Editing a minibinder against a DRTGG domain-containing protein

The target was a DRTGG domain-containing protein from a Spirochaetales bacterium, possibly just one domain of it: MTFSDVLDAVSAEILNKGKNFESQKIRHIVACDLMSDVLVTEYEEILLVTSLPSEQTARTADMVGAAGILLVNGKAAQSGLAELCRKQNLTLLRTPCSTFETCWRLGGRQGALS

The starting minibinder was: SLAGAKLPIDPELDGLLVQALVETETEGEIDAAVEELLKHIDAPPDIIESQRRILRAIFRRVVRRKNQ

Backbone model:
């Protein structure tokens, strides 16, 4: 899965294009609003699907080496989140879809992408 | 392995954990950072000890990643 696939599946808006946006692989989806639950993941190259629009999301994504962040429910990125994503070269996307709709359209399974 | 590990679900503690991880740069700082976070957990000693082990593992992984 690539970010192009995500844009098509959930009508996502690009808030920041990270390094290697066009070729970056997404291996797993982690849908979670508590960053402590994200921090315990052992999955690599994750798309972090969350409604938490604060800088905590970018810091957590960087710590686990996430491929990118997808904000759901039409959440606007807080300025701290947007700024950190730019500095970290981390992809930040936004969708009007709910968490459930997003997960369903991207395959409906956390971390199960081939 | 952190697979299946659980931490407290308190949103305030969640923010404190992320901030503590941001501020911790070396392995030598880990024990102090973990003990400071544990002060926010009101639980029996066996739960505290379990949480200490999980937090140490998270901090080691993050700190090692910072130093790669």
């Amino acid at each position: 899965m690539t970010f192009s696939d995500v844009l098509d599946a959930v009508s996502a808006e690009i808030l920041n294009k990270g390094k290697n946006f066009e070729s970056q692989k997404i291996r797993h989806i982690v849908a979670c609003d508590l960053m402590s639950d994200v921090l315990v993941t052992e999955y690599e190259e994750i798309l972090l699907v969350t409604s938490l629009p604060s800088e905590q999301t970018a810091r957590t994504a960087d710590m686990v080496g996430a491929a990118g962040i997808l904000l759901v429910n039409g959440k606007a990125a807080q300025s701290g989140l947007a700024e950190l994503c730019r500095k970290q070269n981390l992809t930040l996307l936004r969708t009007p879809c709910s968490t459930f709709e997003t997960c369903w359209r991207l395959g409906g399974r956390q971390g199960a992408l081939s | 392995s952190l697979a299946g590990a659980k931490l407290p679900i308190d949103p305030e503690l969640d923010g404190l954990l992320v901030q503590a991880l941001v501020e911790t740069e070396t392995e030598g700082e880990i024990d102090a950072a973990v003990e400071e976070l544990l002060k926010h957990i009101d639980a029996p000693p066996d739960i505290i000890e379990s949480q200490r082990r999980i937090l140490r593992a998270i901090f080691r992984r993050v700190v090692r990643r910072k130093n790669q």

All structures and binding outcomes here are computer predictions, not measurements.

The first mutant changed P to N at position 8, in a binder loop, and I to V at position 47, in helix 3. Predicted binding was stronger, and it became the template, the design on which further edits were made. The model had been unable to place the starting binder reliably. Neither new residue held a steady contact with the target, so any benefit was presumably indirect.

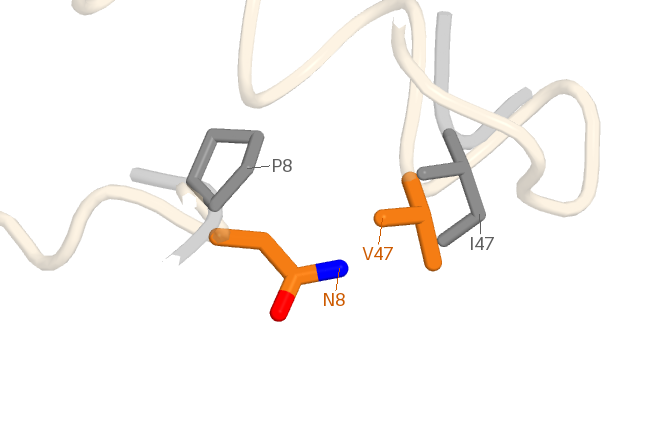
The edits P to N at position 8 and I to V at position 47, with old side chains gray and new ones orange; target residues, blue in close-ups, are too distant to appear. Each close-up shows one of several predicted models, with close polar atoms joined by dashes; the discussion ignores those that don't recur across predictions.

L to F at position 2 with L to Q at position 7 gave a large predicted loss. Both loop leucines had rested against target V40, with L7 also reaching S36 and L2 lying along E42 and making a backbone hydrogen bond to it. The mutant had no dependable binding mode. Either a bulky ring or a polar amide could have spoiled that hydrophobic packing.

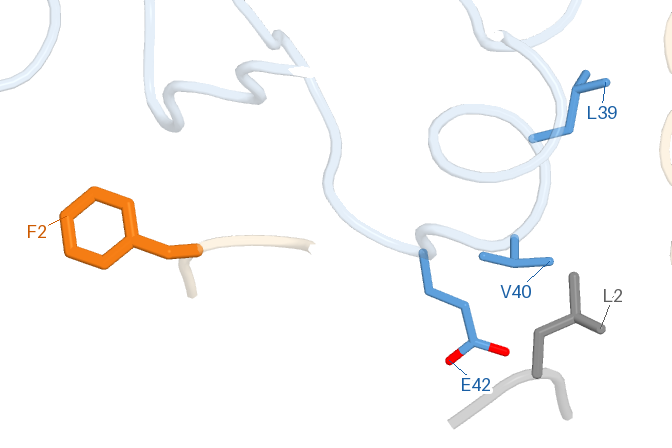
L to F at position 2, overlaid on the earlier pose, with target L39, V40 and E42.

With A to L at position 3 and L to F at position 21, the modelled interface deteriorated sharply. A3 had only grazed target E42, whereas L21, in helix 1, had packed against L39 and M63. The binder's placement became uncertain. Phenylalanine may have been the wrong shape for that hydrophobic patch, though the edits were not separated.

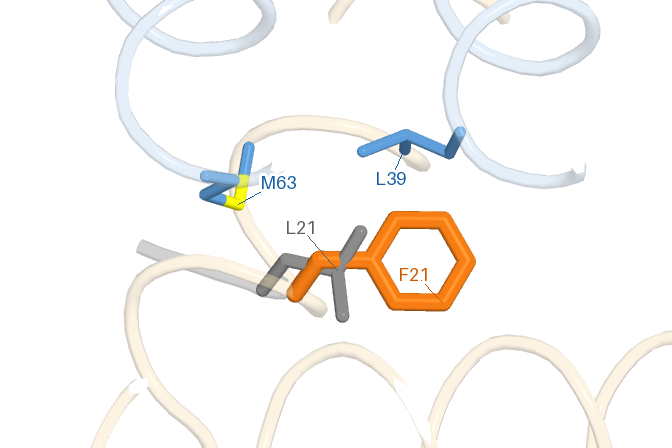
L to F at position 21, with target L39 and M63.

Changing G to A at position 15 and R to I at position 61 was predicted to diminish binding. G15, in helix 1, had brushed target Q56, and R61, in helix 3, had hydrogen-bonded to the backbone of L39 and T41. No convincing pose survived. An isoleucine side chain cannot donate such bonds, a plausible cause, although the added methyl at 15 may have contributed.

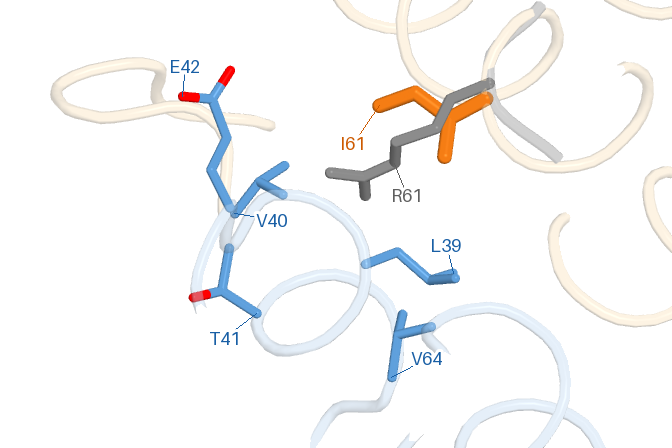
R to I at position 61, overlaid on the earlier pose, with target L39, V40, T41, E42 and V64.

A mutant carrying L to W at position 2 and V to E at position 22 was much less likely to bind, by the model. L2 had sat against target V40 and E42, and V22, in helix 1, against R59 and M63. Glutamate might have paired with R59, but it also brought charge beside the methionine, and the model settled on no clear arrangement.

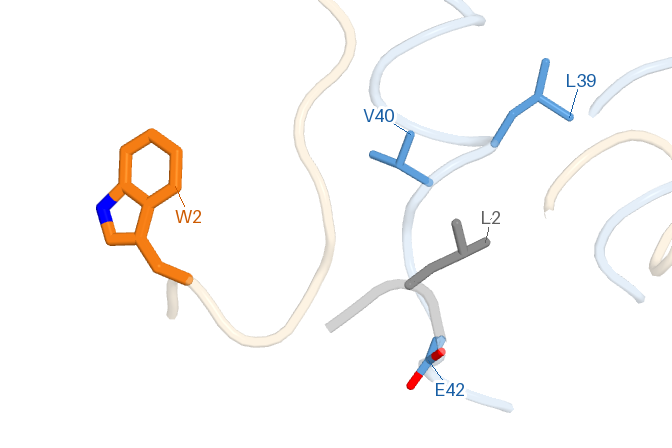
L to W at position 2, overlaid on the earlier pose, with target L39, V40 and E42.

A to M at position 5 and P to R at position 11 left predicted binding essentially unchanged, and the template was kept. M5 skimmed target V40 as the loop alanine had, and R11, in helix 1, leaned on L34 as the proline had. Binder S1 gained a hydrogen bond to E42, with no evident benefit. Both sites seemed to have room for longer side chains.

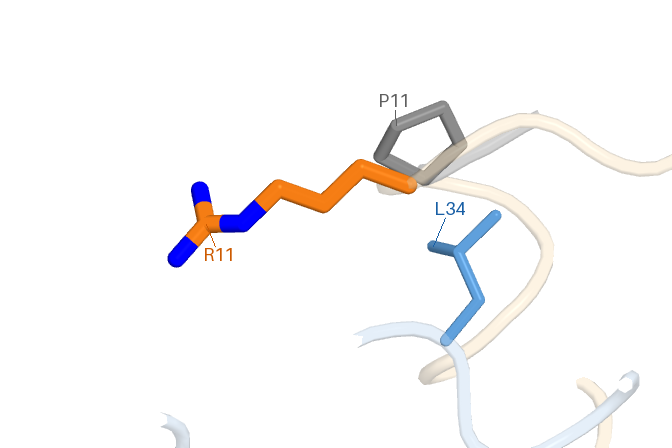
P to R at position 11, with target L34.

Predicted binding was far weaker after I to Y at position 54 and R to P at position 65. Both helix 3 residues had made only glancing contact, I54 with target V40 and R65 with D62 through G65. Such light contacts hardly explained why the pose became unreliable. Proline may have disrupted the helix, or tyrosine may have crowded its neighbors.

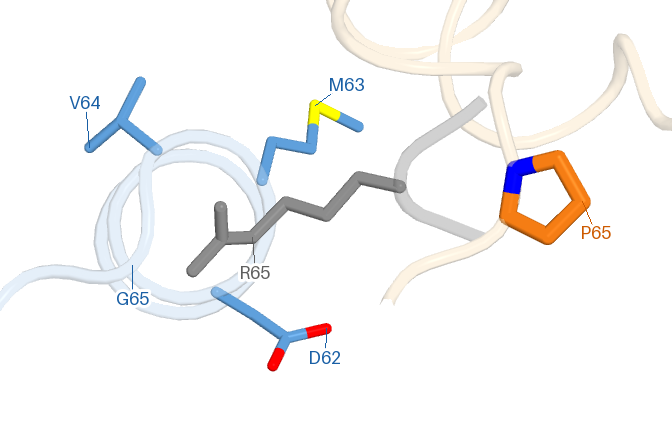
R to P at position 65, overlaid on the earlier pose, with target D62, M63, V64 and G65.

Next came D to Q at position 14 with R to N at position 65, a predicted loss. D14, in helix 1, had nestled against target L34 and M35, hydrogen-bonding to the backbone of M35 and S36 and to the S36 side chain. The mutant could not be docked with confidence. A short carboxylate suits exposed backbone NH groups at the start of a target helix, and neutral, longer glutamine probably served less well, though R65's light contacts were also at stake.

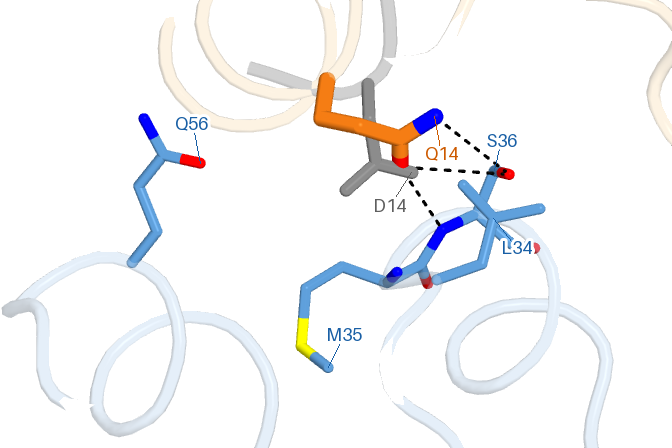
D to Q at position 14, with target L34, M35, S36 and Q56.

The modelled interface deteriorated greatly with L to K at position 2 and I to R at position 54. Both original side chains had touched target V40, L2 closely and I54 faintly. Placing charges by that hydrophobic residue may be why no stable placement emerged, despite the nearby acidic E42.

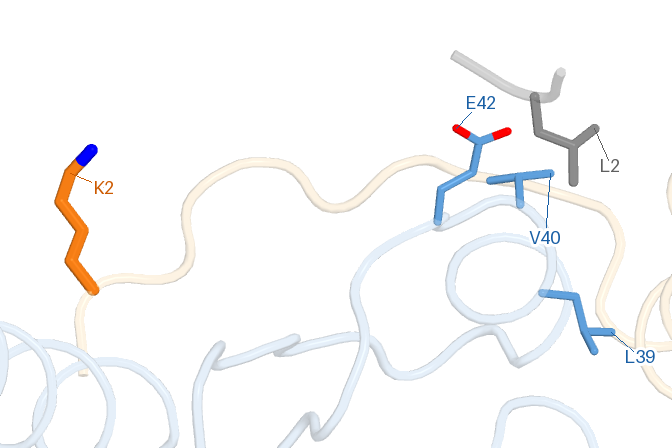
L to K at position 2, overlaid on the earlier pose, with target L39, V40 and E42.

L to Q at position 2 with D to E at position 14 made predicted binding weaker. Q2 gave up the leucine's hold on target V40 and E42. E14 kept the hydrogen bonds to S36 but lost L34 and M35, suggesting that the extra methylene spoiled the fit. Elsewhere, binder P11 left L34 and V22 left R59. New contacts, V18 on R59, R65 on G65 and a salt bridge from R61 to E42, did not compensate.

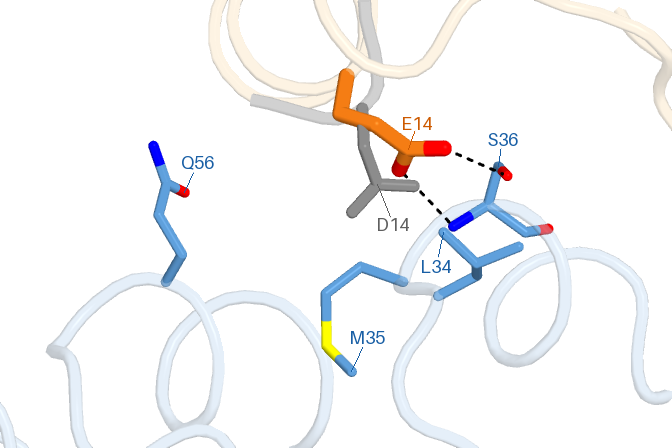
D to E at position 14, with target L34, M35, S36 and Q56.

Combining L to S at position 17 with L to Y at position 21 was predicted to diminish binding severely. A turn apart on helix 1, these leucines had shared target L39, with L17 also covering S36 and L21 covering M63. The model lost any firm pose, perhaps because serine left a gap while tyrosine added bulk and a hydroxyl to a greasy surface.

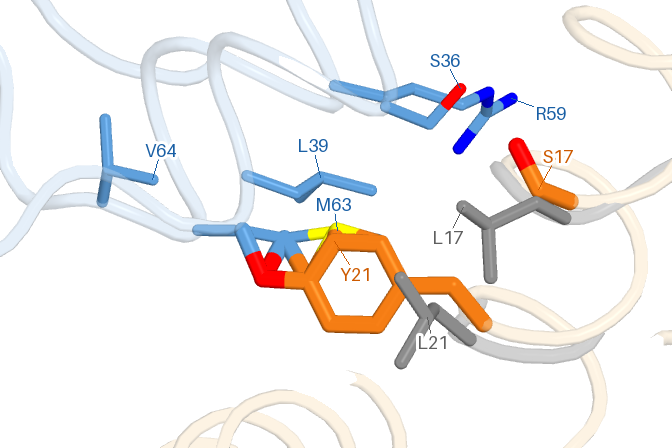
L to Y at position 21 and L to S at position 17, with target S36, L39, R59, M63 and V64.

L to K at position 21, on its own, produced a large predicted loss. The leucine's packing against target L39 and M63 gave way to an ill-defined complex, and here the cause was this position alone. Taken with the phenylalanine and tyrosine mutants, it suggested that the patch favored a compact aliphatic side chain.

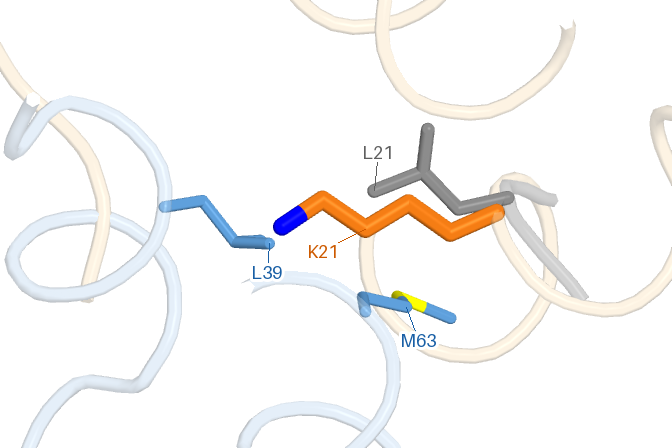
L to K at position 21, overlaid on the earlier pose, with target L39 and M63.

A to K at position 3 made little difference to predicted binding and was not adopted. The alanine's faint contact with target E42 became a backbone hydrogen bond, but no salt bridge formed. The side chain here appeared to matter little.

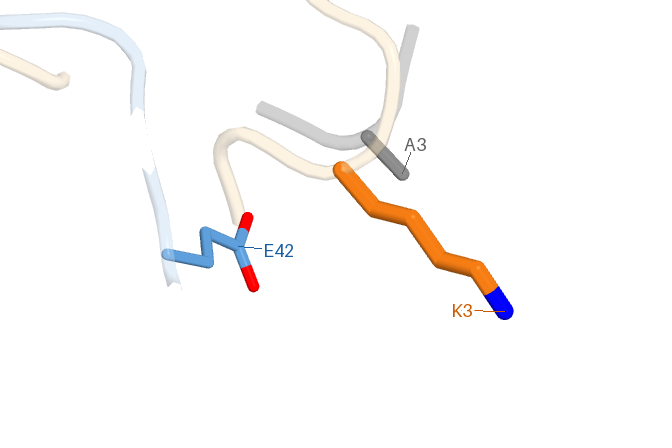
A to K at position 3, with target E42.

After V to F at position 22 and R to Y at position 65, the binder was less likely to bind, by the model. V22 had fitted against target R59 and M63, while R65 had skirted D62 through G65. With the two aromatic rings the pose was in doubt. Valine may simply have fitted best, but position 22 was not tested alone.

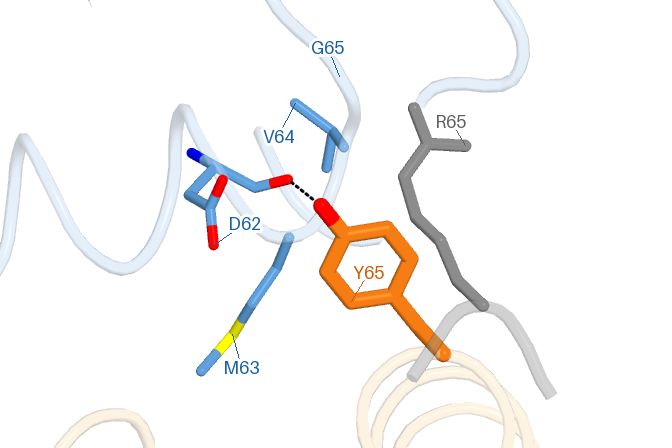
R to Y at position 65, with target D62, M63, V64 and G65.

The edit L to A at position 13 was predicted to boost binding greatly, and this mutant became the template. Neither residue at this helix 1 position touched the target consistently, and binder I9 even lost its packing on target S36. The contacts did not explain the gain; the smaller side chain may have let the neighboring loop and helix settle differently.

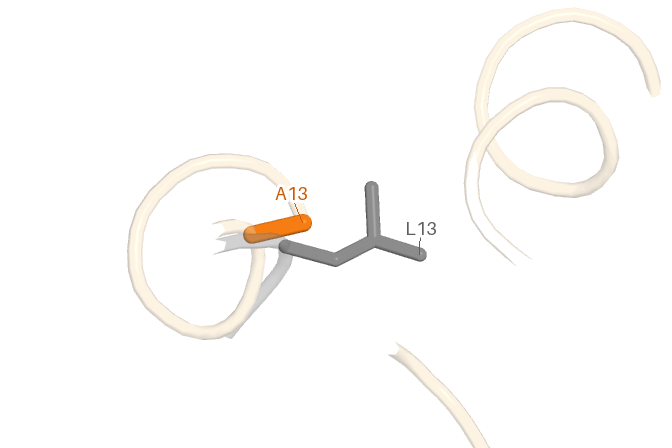
L to A at position 13, with no target residue near enough to draw.

With D to S at position 10 and I to V at position 58, the modelled interface improved, and both edits were kept. Loop position 10 had no lasting target contact before or after. In helix 3, I58 had packed on target L39, whereas V58 only brushed L39 and V40, and binder I9 regained S36. A slight reseating was possible, but neither edit could be credited alone.

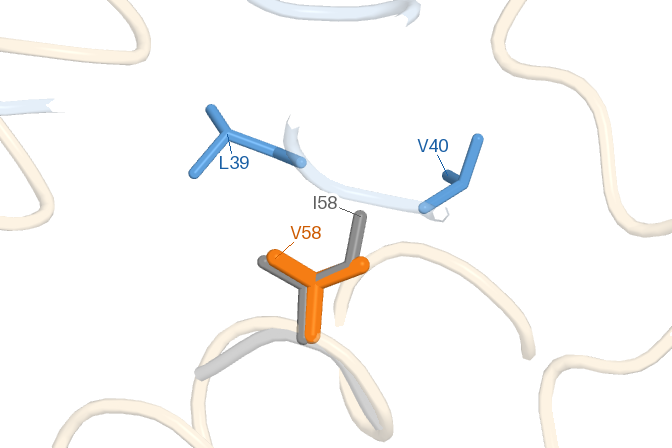
I to V at position 58, with target L39 and V40.

That mutant was the best design overall, with a confidently modelled interface and far stronger predicted binding than the start. It carried N8, S10, A13, V47 and V58: SLAGAKLNISPEADGLLVQALVETETEGEIDAAVEELLKHIDAPPDVIESQRRILRAVFRRVVRRKNQ

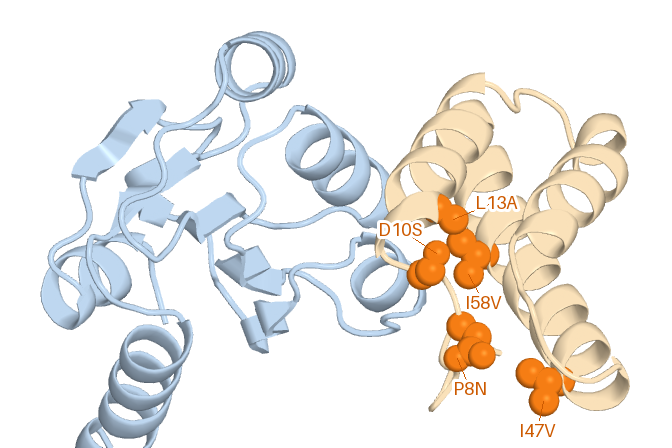
The final complex, with the target pale blue, the binder pale orange and side chains that differ from the start as orange spheres.

The predictions favor a binder that covers the target's hydrophobic M35, L39, V40 and M63 with modestly sized aliphatic side chains. On the binder, that means L21 against L39 and M63, the best-supported requirement, along with L17 on S36 and L39, V18 on M35 and Q56, V22 on R59, V62 on M63, and L7 and I9 around S36 and V40. For polar anchors they favor a short acid at 14, bonded to M35 and S36, and arginine at 61, bonded to the backbone of L39 and T41.

Positions 3, 5 and 11 appear tolerant. Leucine remains the cautious choice at 2, although it held no steady contact in the final model and its replacements all came with a second edit. The predictions disfavor charge at 21 and, less certainly, aromatic or polar groups on the hydrophobic face and proline in helix 3. They also favor trying smaller residues outside the main contacts, as alanine at 13 showed most clearly.